Substitutions in a minibinder against an Arthrobacter DUF1508 protein

The binder covered an exposed stretch of beta-sheet, with neighbouring loops and part of a helix, on the DUF1508 domain-containing protein from Arthrobacter. The surface mixed hydrophobic side chains with basic ones. All structures and binding outcomes here came from computation rather than experiment.

Target sequence: MSGYFKLVDAHDHGYRLKLMAGDGTLVAVSAYFPTKQAAIEGIDVIREIAGTGPVMDHTRKEQASHGHAAREQSTHAVAKPRLSA

Starting binder, 84 residues: GSINVTVEEKKDGYLVIADVDDDRRDQAYILTAFVPKKAVETGNYLYFVRPIKGGPVDDNSEMLDRALDLMERTLRAFVRARRQ

In silico complex, binder last:
């Protein structure tokens, strides 16, 4: 069985996409979309990337192999809200 | 059960991670998204699912839905605070 997109209702009359592998495994979930049309357009974006998108290797080891090591600075700010069920 | 969300700003976006412990299903998993700065409003990003305990994640679980909602609220609050 091939994998598929499961279009589901979300809160506030919105939508999400659930990306299901052929064995039923949940692989990924989309952001919230406020309209069905936005969710459908999201499917097209994912299909384009997955079907035709190249791999752009930004790993530190790969960048070092092709030249100077990357010197980019990362900014870190951490938010930790908690929700207990 | 519990949901713990972390947001880290990177050069070109935000790394959003949730550790989910779903006691009712005896499952634990991690949800991860990298959200480019332009994607915060467009939704052009995915939450990838990594099971830790209890096998494949139940895609119909209320806990999953709550975790996703919390991740999005946390990200939006984080972005708003950084822009002031």

The binder's fourth strand, Leu46 to Val49, paired with target residues Val27 to Val29. Its second helix and the preceding loop presented acids to the target's Lys6, Arg16 and Lys18, while other contacts reached the target's C-terminal tail. Every substitution below was made in the binder, on the running best, initially the starting design.

The first variant was p.Tyr47Leu/p.Phe48Leu. Tyr47 had shared a backbone hydrogen bond with target Val29 and rested on Val29 and Ser30, while Phe48 lay against target Ala28. The predicted grip on the target loosened greatly. Leu47 kept only the backbone bond and Leu48 hardly reached the target, suggesting that leucines covered this strand less well than broad rings.

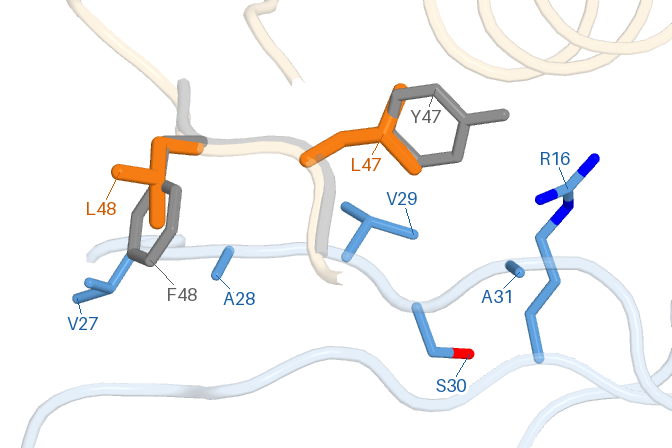
p.Tyr47Leu/p.Phe48Leu beside target Val27 to Ala31, with old side chains gray, new ones orange and target residues blue. Here and below, any dashes link polar atoms that lie close in one sampled model; the discussion ignores those that don't recur across predictions.

In p.Leu46Phe/p.Phe78Ser, the leucine had sat among target Leu19, Ser30 and Ile46, and the phenylalanine against target Ala77. With these substitutions in place, the target was predicted to be engaged far worse than by the running best. Phe46 added target Ala28 and Val29 to its neighbours, but the binder's Tyr47 stopped resting on Val29, and Ser78 made no lasting contact. Either crowding along the strand or the loss of the helix's ring could have been responsible.

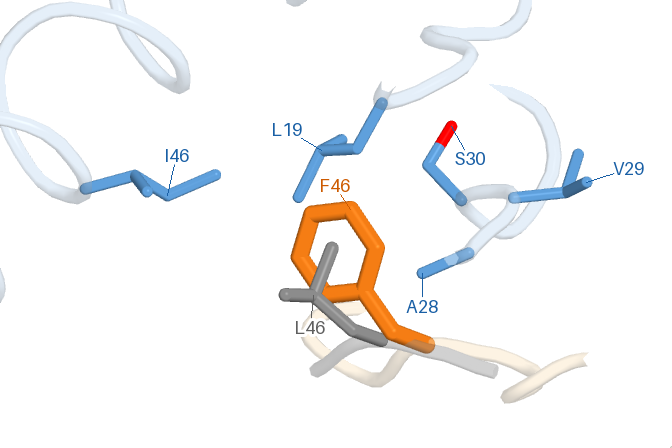
p.Leu46Phe with target Leu19, Ala28, Val29, Ser30 and Ile46.

Next came p.Pro56Lys/p.Leu68Val. Pro56 had no lasting target contact, and Leu68 lay against target Arg16 and Val29. Predicted engagement intensified, and this became the running best. Lys56 hydrogen-bonded to the backbone of target Asp23, Val68 kept both of leucine's partners, and the binder's Leu64 settled onto target Leu26. The new bond, a closer fit of the helix, or both may have helped.

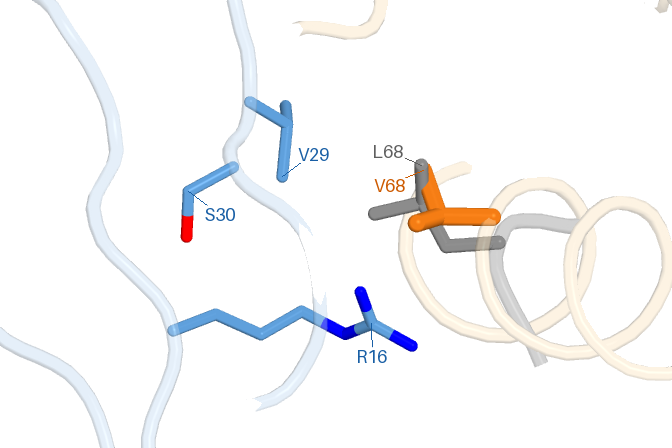
p.Leu68Val with target Arg16, Val29 and Ser30.

The variant p.Glu8Trp/p.Tyr47Phe/p.Asp65Trp changed a glutamate that grazed the target's tail, the tyrosine on target Val29 and Ser30, and an aspartate salt-bridged to target Lys18. The model estimated that it diminished binding. Phe47 preserved the tyrosine's contacts, Trp8 found no steady partner, and Trp65 leaned on target His11. The binder's Asp59 took over the bridge to Lys18, but its Asp69 lost one to target Arg16, so disturbed charge pairing was a plausible cause.

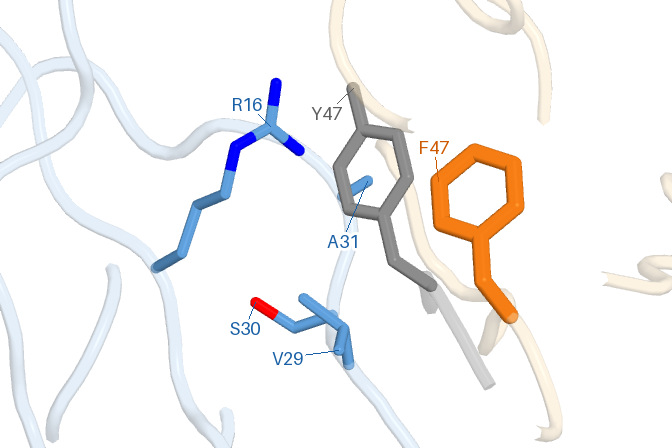
p.Tyr47Phe with target Arg16, Val29, Ser30 and Ala31.

The single substitution p.Val68Ala shortened the side chain lying against target Arg16 and Val29. The modelled grip loosened sharply. Ala68 still touched Arg16 and made a backbone hydrogen bond to it, but no longer reached Val29. A methyl group was probably too small to fill the space between helix and sheet.

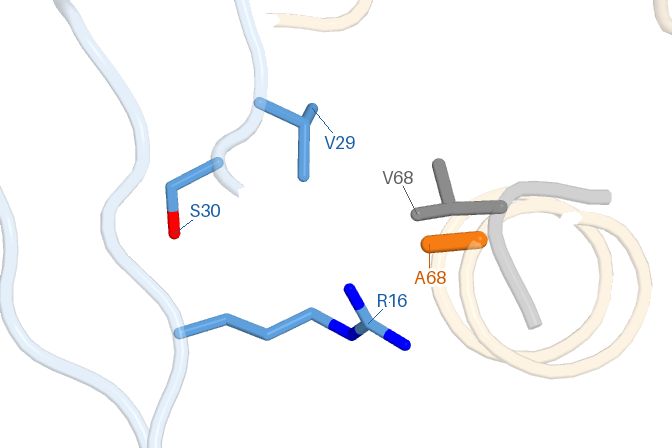
p.Val68Ala with target Arg16, Val29 and Ser30.

In p.Asn44Phe/p.Leu64Phe, the asparagine had only brushed target Val45, while the leucine rested on target Leu26. With both rings in place, predicted engagement was far worse than for the running best. The complex could not be modelled with confidence, so no new contacts could be trusted. A ring may have been too bulky at either site.

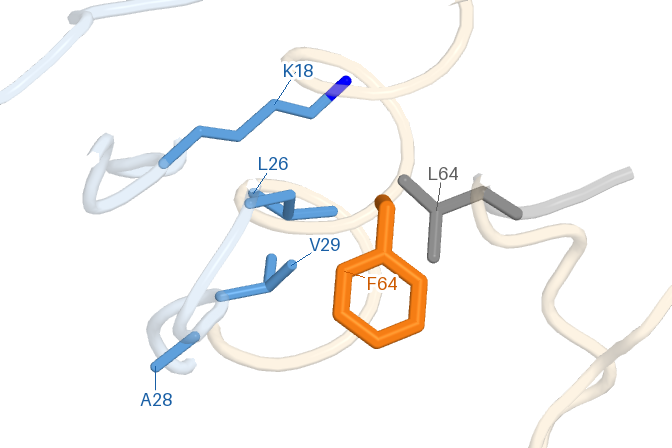
p.Leu64Phe, laid onto the earlier design's pose, with target Lys18, Leu26, Ala28 and Val29.

The variant p.Val5Thr/p.Leu64Tyr/p.Val68Ile altered a valine skimming target Ala79 and Lys80, the leucine on target Leu26, and the valine on target Arg16 and Val29. Predicted engagement waned steeply, and again no reliable binding arrangement emerged. Both this variant and the previous one put a ring at position 64, hinting at limited room there, although neither isolated that substitution.

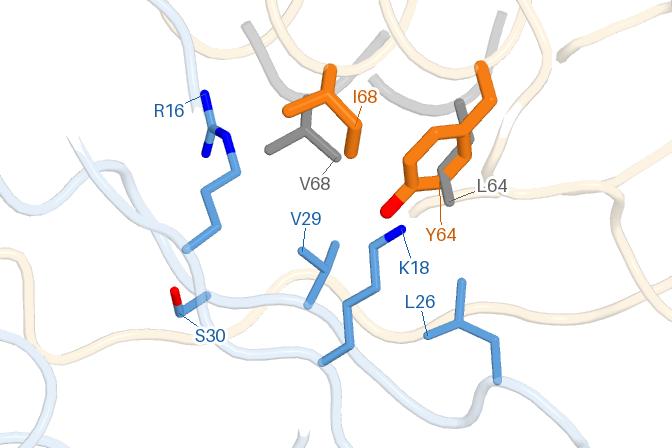
p.Val68Ile and p.Leu64Tyr with target Arg16, Lys18, Leu26, Val29 and Ser30.

With p.Met71Ala, the second helix lost a methionine that had no steady contact with the target. The model estimated that this boosted binding, and it became the running best. Ala71 made no lasting contact either, but the binder's Phe48 gained target Val27 while its Thr74 left target Pro81. The effect was presumably indirect, perhaps through how the helix sat against the binder's own sheet.

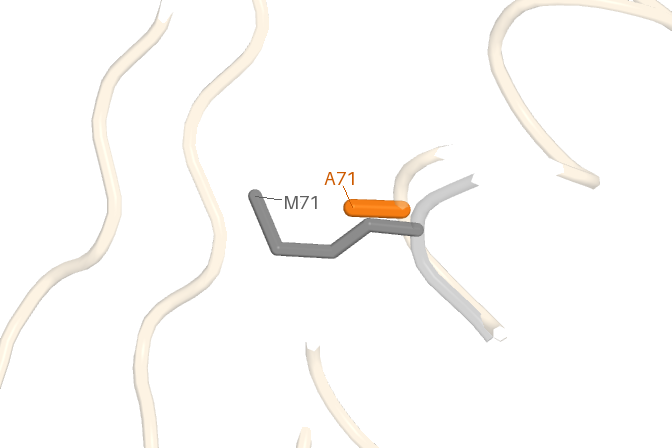
p.Met71Ala, with no target residue close enough to be drawn.

The pair p.Thr42Trp/p.Asn60Glu replaced residues that only grazed target Phe33 and Lys6, respectively. The predicted grip neither tightened nor loosened appreciably, so the pair was not kept. Glu60 formed a salt bridge with Lys6, Trp42 found no steady partner, and neighbouring contacts were both gained and lost. An exposed salt bridge competes with water, which may explain why it brought no clear benefit.

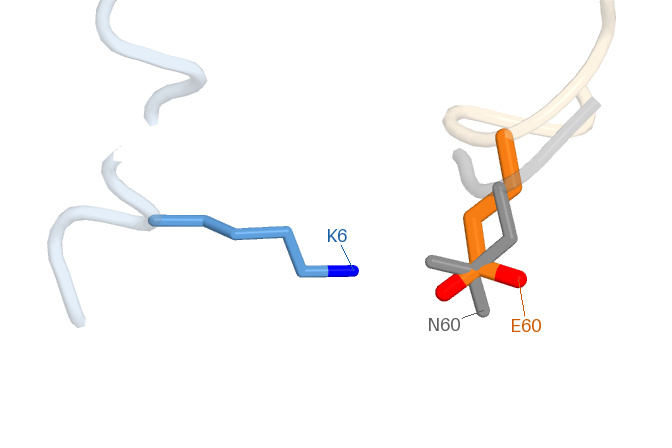
p.Asn60Glu with target Lys6.

In p.Ile3Trp/p.Thr6Val/p.Val7Tyr, Ile3 had shared a backbone hydrogen bond with target Leu83, and the other two had skimmed the tail around target Ala79. With these in place, the target was predicted to be engaged worse than by the running best. Trp3 leaned on Leu83 without the backbone bond, while Val6 and Tyr7 still made only glancing contact. The added hydrophobic surface apparently found little to bury against.

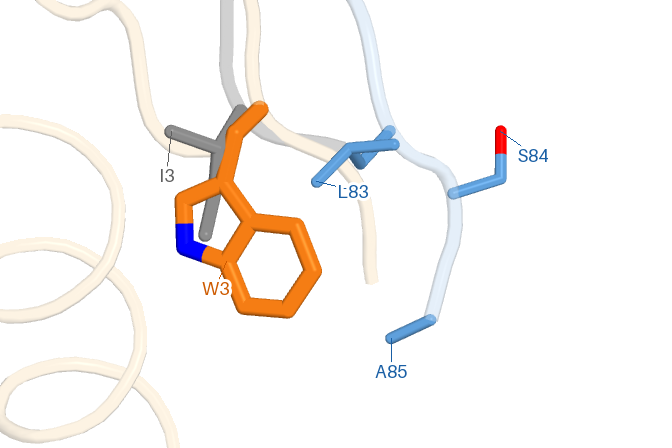
p.Ile3Trp with target Leu83, Ser84 and Ala85.

Tested alone, p.Asn44Leu changed the loop residue that brushed target Val45. Predicted engagement persisted essentially unchanged, and the running best stayed. Leu44 did rest on Val45, and the binder's Tyr45 gained a backbone hydrogen bond with target Ala31. Leucine suited this hydrophobic neighbour, but the added contact was seemingly too modest to matter by itself.

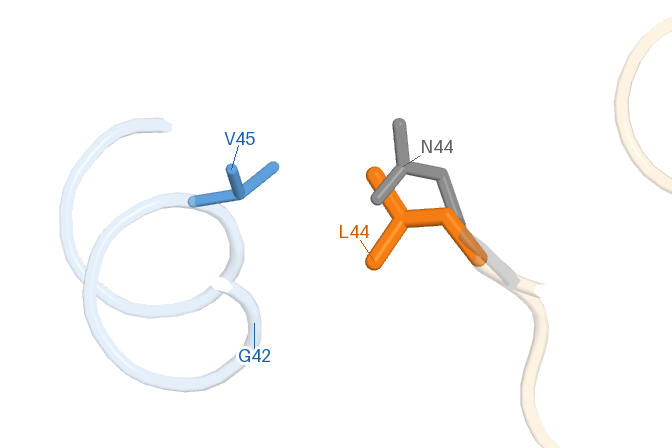
p.Asn44Leu with target Gly42 and Val45.

The variant p.Glu8Gly/p.Lys11Glu/p.Glu72Leu removed a hydrogen bond donor's partner at position 8, where glutamate had bonded to target Ser74, and a lysine grazing target Gln73. It also replaced Glu72, which salt-bridged to target Arg16 and both touched target Tyr32 and bonded to its backbone. The model estimated that binding diminished. Leu72 kept only the nonpolar contact with Tyr32, and Gly8 and Glu11 offered almost nothing. The lost polar bonds were a likely cost, even though the binder's Asp65 picked up Arg16.

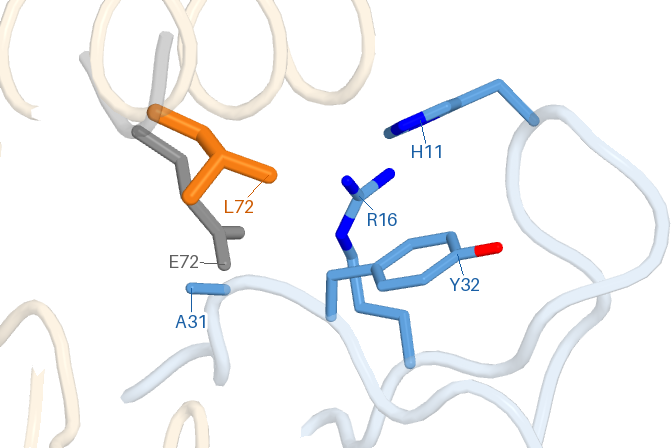
p.Glu72Leu with target His11, Arg16, Ala31 and Tyr32.

In p.Asn44Leu/p.Tyr45Trp/p.Thr74Tyr, Asn44 had brushed target Val45, Tyr45 lay on target Ala31, and Thr74 skimmed target Ala79. The predicted grip tightened, and all three were carried forward in a new running best. Leu44 now touched both Phe33 and Val45 of the target, Trp45 rested on Ala31 and shared a backbone hydrogen bond with it, and Tyr74 had no steady partner. Since Leu44 alone had been neutral, the gain probably needed at least one of the other substitutions, perhaps with Trp45 seating the loop better.

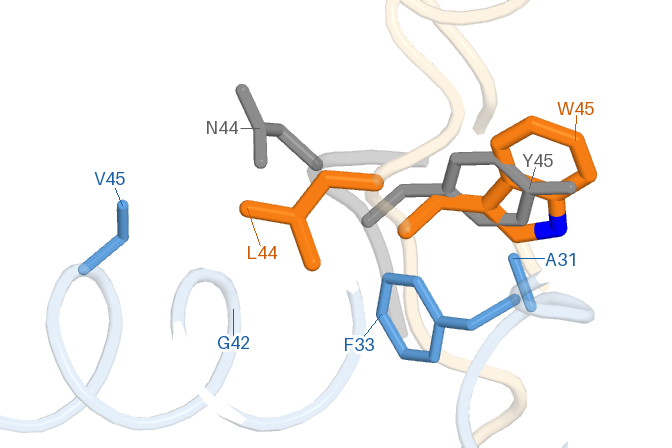
p.Tyr45Trp and p.Asn44Leu with target Ala31, Phe33, Gly42 and Val45.

The pair p.Leu44Asn/p.Asp59Glu reverted the leucine on target Phe33 and Val45 and lengthened Asp59, which salt-bridged to target Lys6, made a backbone hydrogen bond to target Lys18, and lay on target Met20 and Leu26. With these in place, predicted engagement was far worse than for the running best. Glu59 retained all those partners, whereas Asn44 only grazed Phe33. Leucine may have mattered more once Trp45 was beside it, though strain from the longer acid could not be excluded.

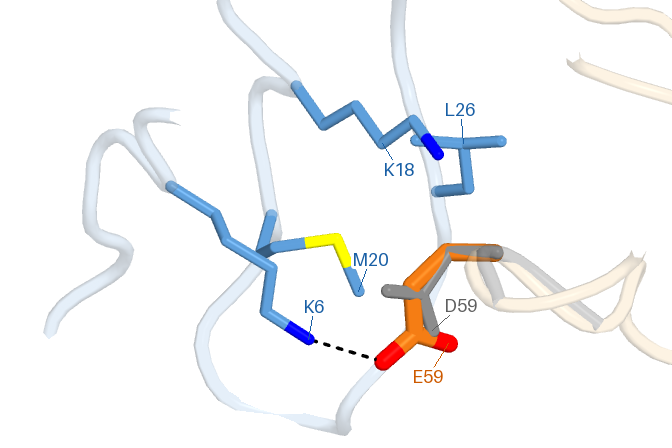
p.Asp59Glu with target Lys6, Lys18, Met20 and Leu26, the old binder laid onto the new pose.

In p.Tyr47Ala/p.Phe48Leu/p.Lys56Thr, the tyrosine had bonded to the backbone of target Val29 and touched Ser30, the phenylalanine covered target Val27 and Ala28, and the lysine bonded to the backbone of target Asp23. Predicted engagement waned. Ala47 kept just the backbone bond, Leu48 hardly reached its partners, and Thr56 lost Asp23. As in the first variant, strand pairing survived while side-chain coverage shrank, which likely contributed.

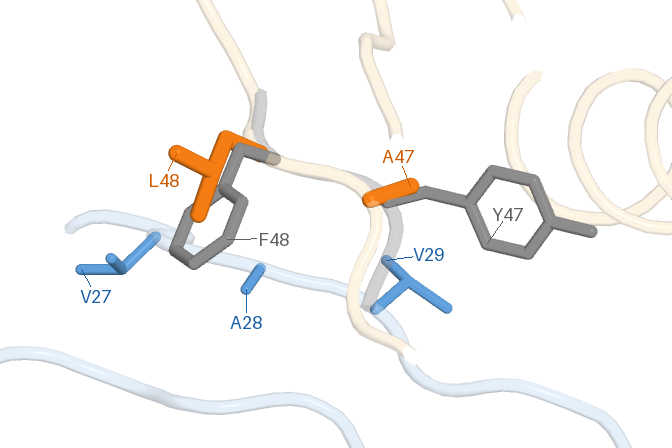
p.Tyr47Ala/p.Phe48Leu with target Val27, Ala28 and Val29, the old binder laid onto the new pose.

The substitution p.Asp69Gln neutralised a residue that touched target His11 and salt-bridged to target Arg16. The model estimated little change in binding, and it was not kept. Gln69 stayed against His11 without the bridge, and the binder shifted on the target. The binder's Glu72, also paired with Arg16, may have made this charge dispensable.

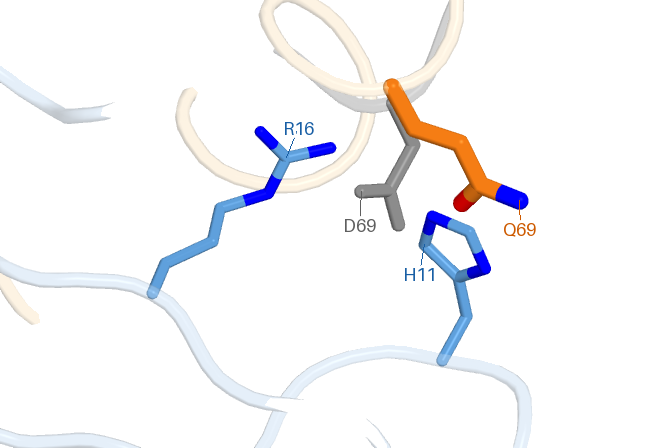
p.Asp69Gln with target His11 and Arg16.

With p.Asp59Thr, the binder gave up the acid that contacted target Lys6, Lys18, Met20 and Leu26. The predicted grip stayed about the same, and the running best was retained. Thr59 kept the backbone hydrogen bond to Lys18 and the contact with Met20, but lost Lys6 and Leu26. This suggested that the salt bridge contributed little, consistent with the neutral result when Glu60 added one to the same lysine.

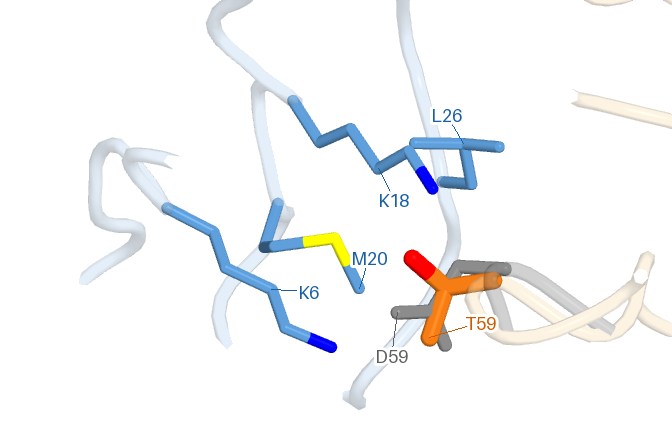
p.Asp59Thr with target Lys6, Lys18, Met20 and Leu26, the old binder laid onto the new pose.

The best design overall carried p.Asn44Leu/p.Tyr45Trp/p.Pro56Lys/p.Leu68Val/p.Met71Ala/p.Thr74Tyr. It was predicted to bind far better than the starting design, with a confidently modelled interface.

Its sequence: GSINVTVEEKKDGYLVIADVDDDRRDQAYILTAFVPKKAVETGLWLYFVRPIKGGKVDDNSEMLDRAVDLAERYLRAFVRARRQ

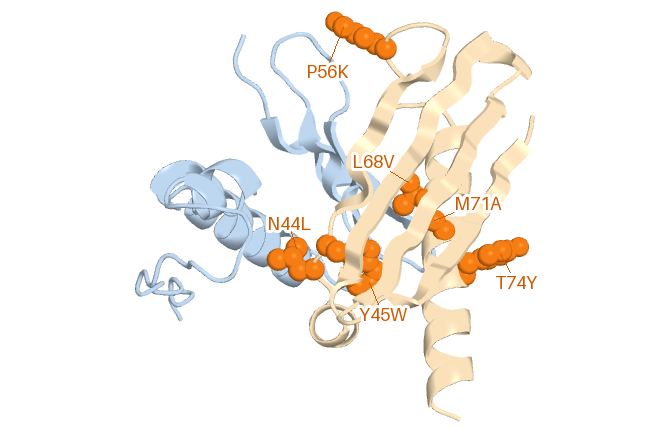
The whole final complex, with the target pale blue, the binder pale orange and side chains that differ from the start as orange spheres.

For this target, the predictions favored a binder strand paired with target Val27 and Val29, with leucine at binder position 46, rings at 47 and 48, and valine at 49. Ahead of it, they favored Leu44 and Trp45 together against target Ala31, Phe33 and Val45. On the binder's helix, they favored medium-sized aliphatic side chains, Leu64 and Val68, over target Leu26 and Val29, and a small Ala71 away from the interface. Around the rim, the preferred design had Lys56 reaching target Asp23, with Asp65 and Glu72 facing target Lys18 and Arg16, while the charges at binder positions 59 and 69 were individually expendable.

The clearest thing to avoid was shrinking position 68 to alanine. Judging from combined substitutions only, the predictions also disfavored losing the rings at 47 and 48, adding rings at 46 or 64, making 65 or 72 hydrophobic, and adding bulk opposite the target's tail, where the final design kept no steady contact.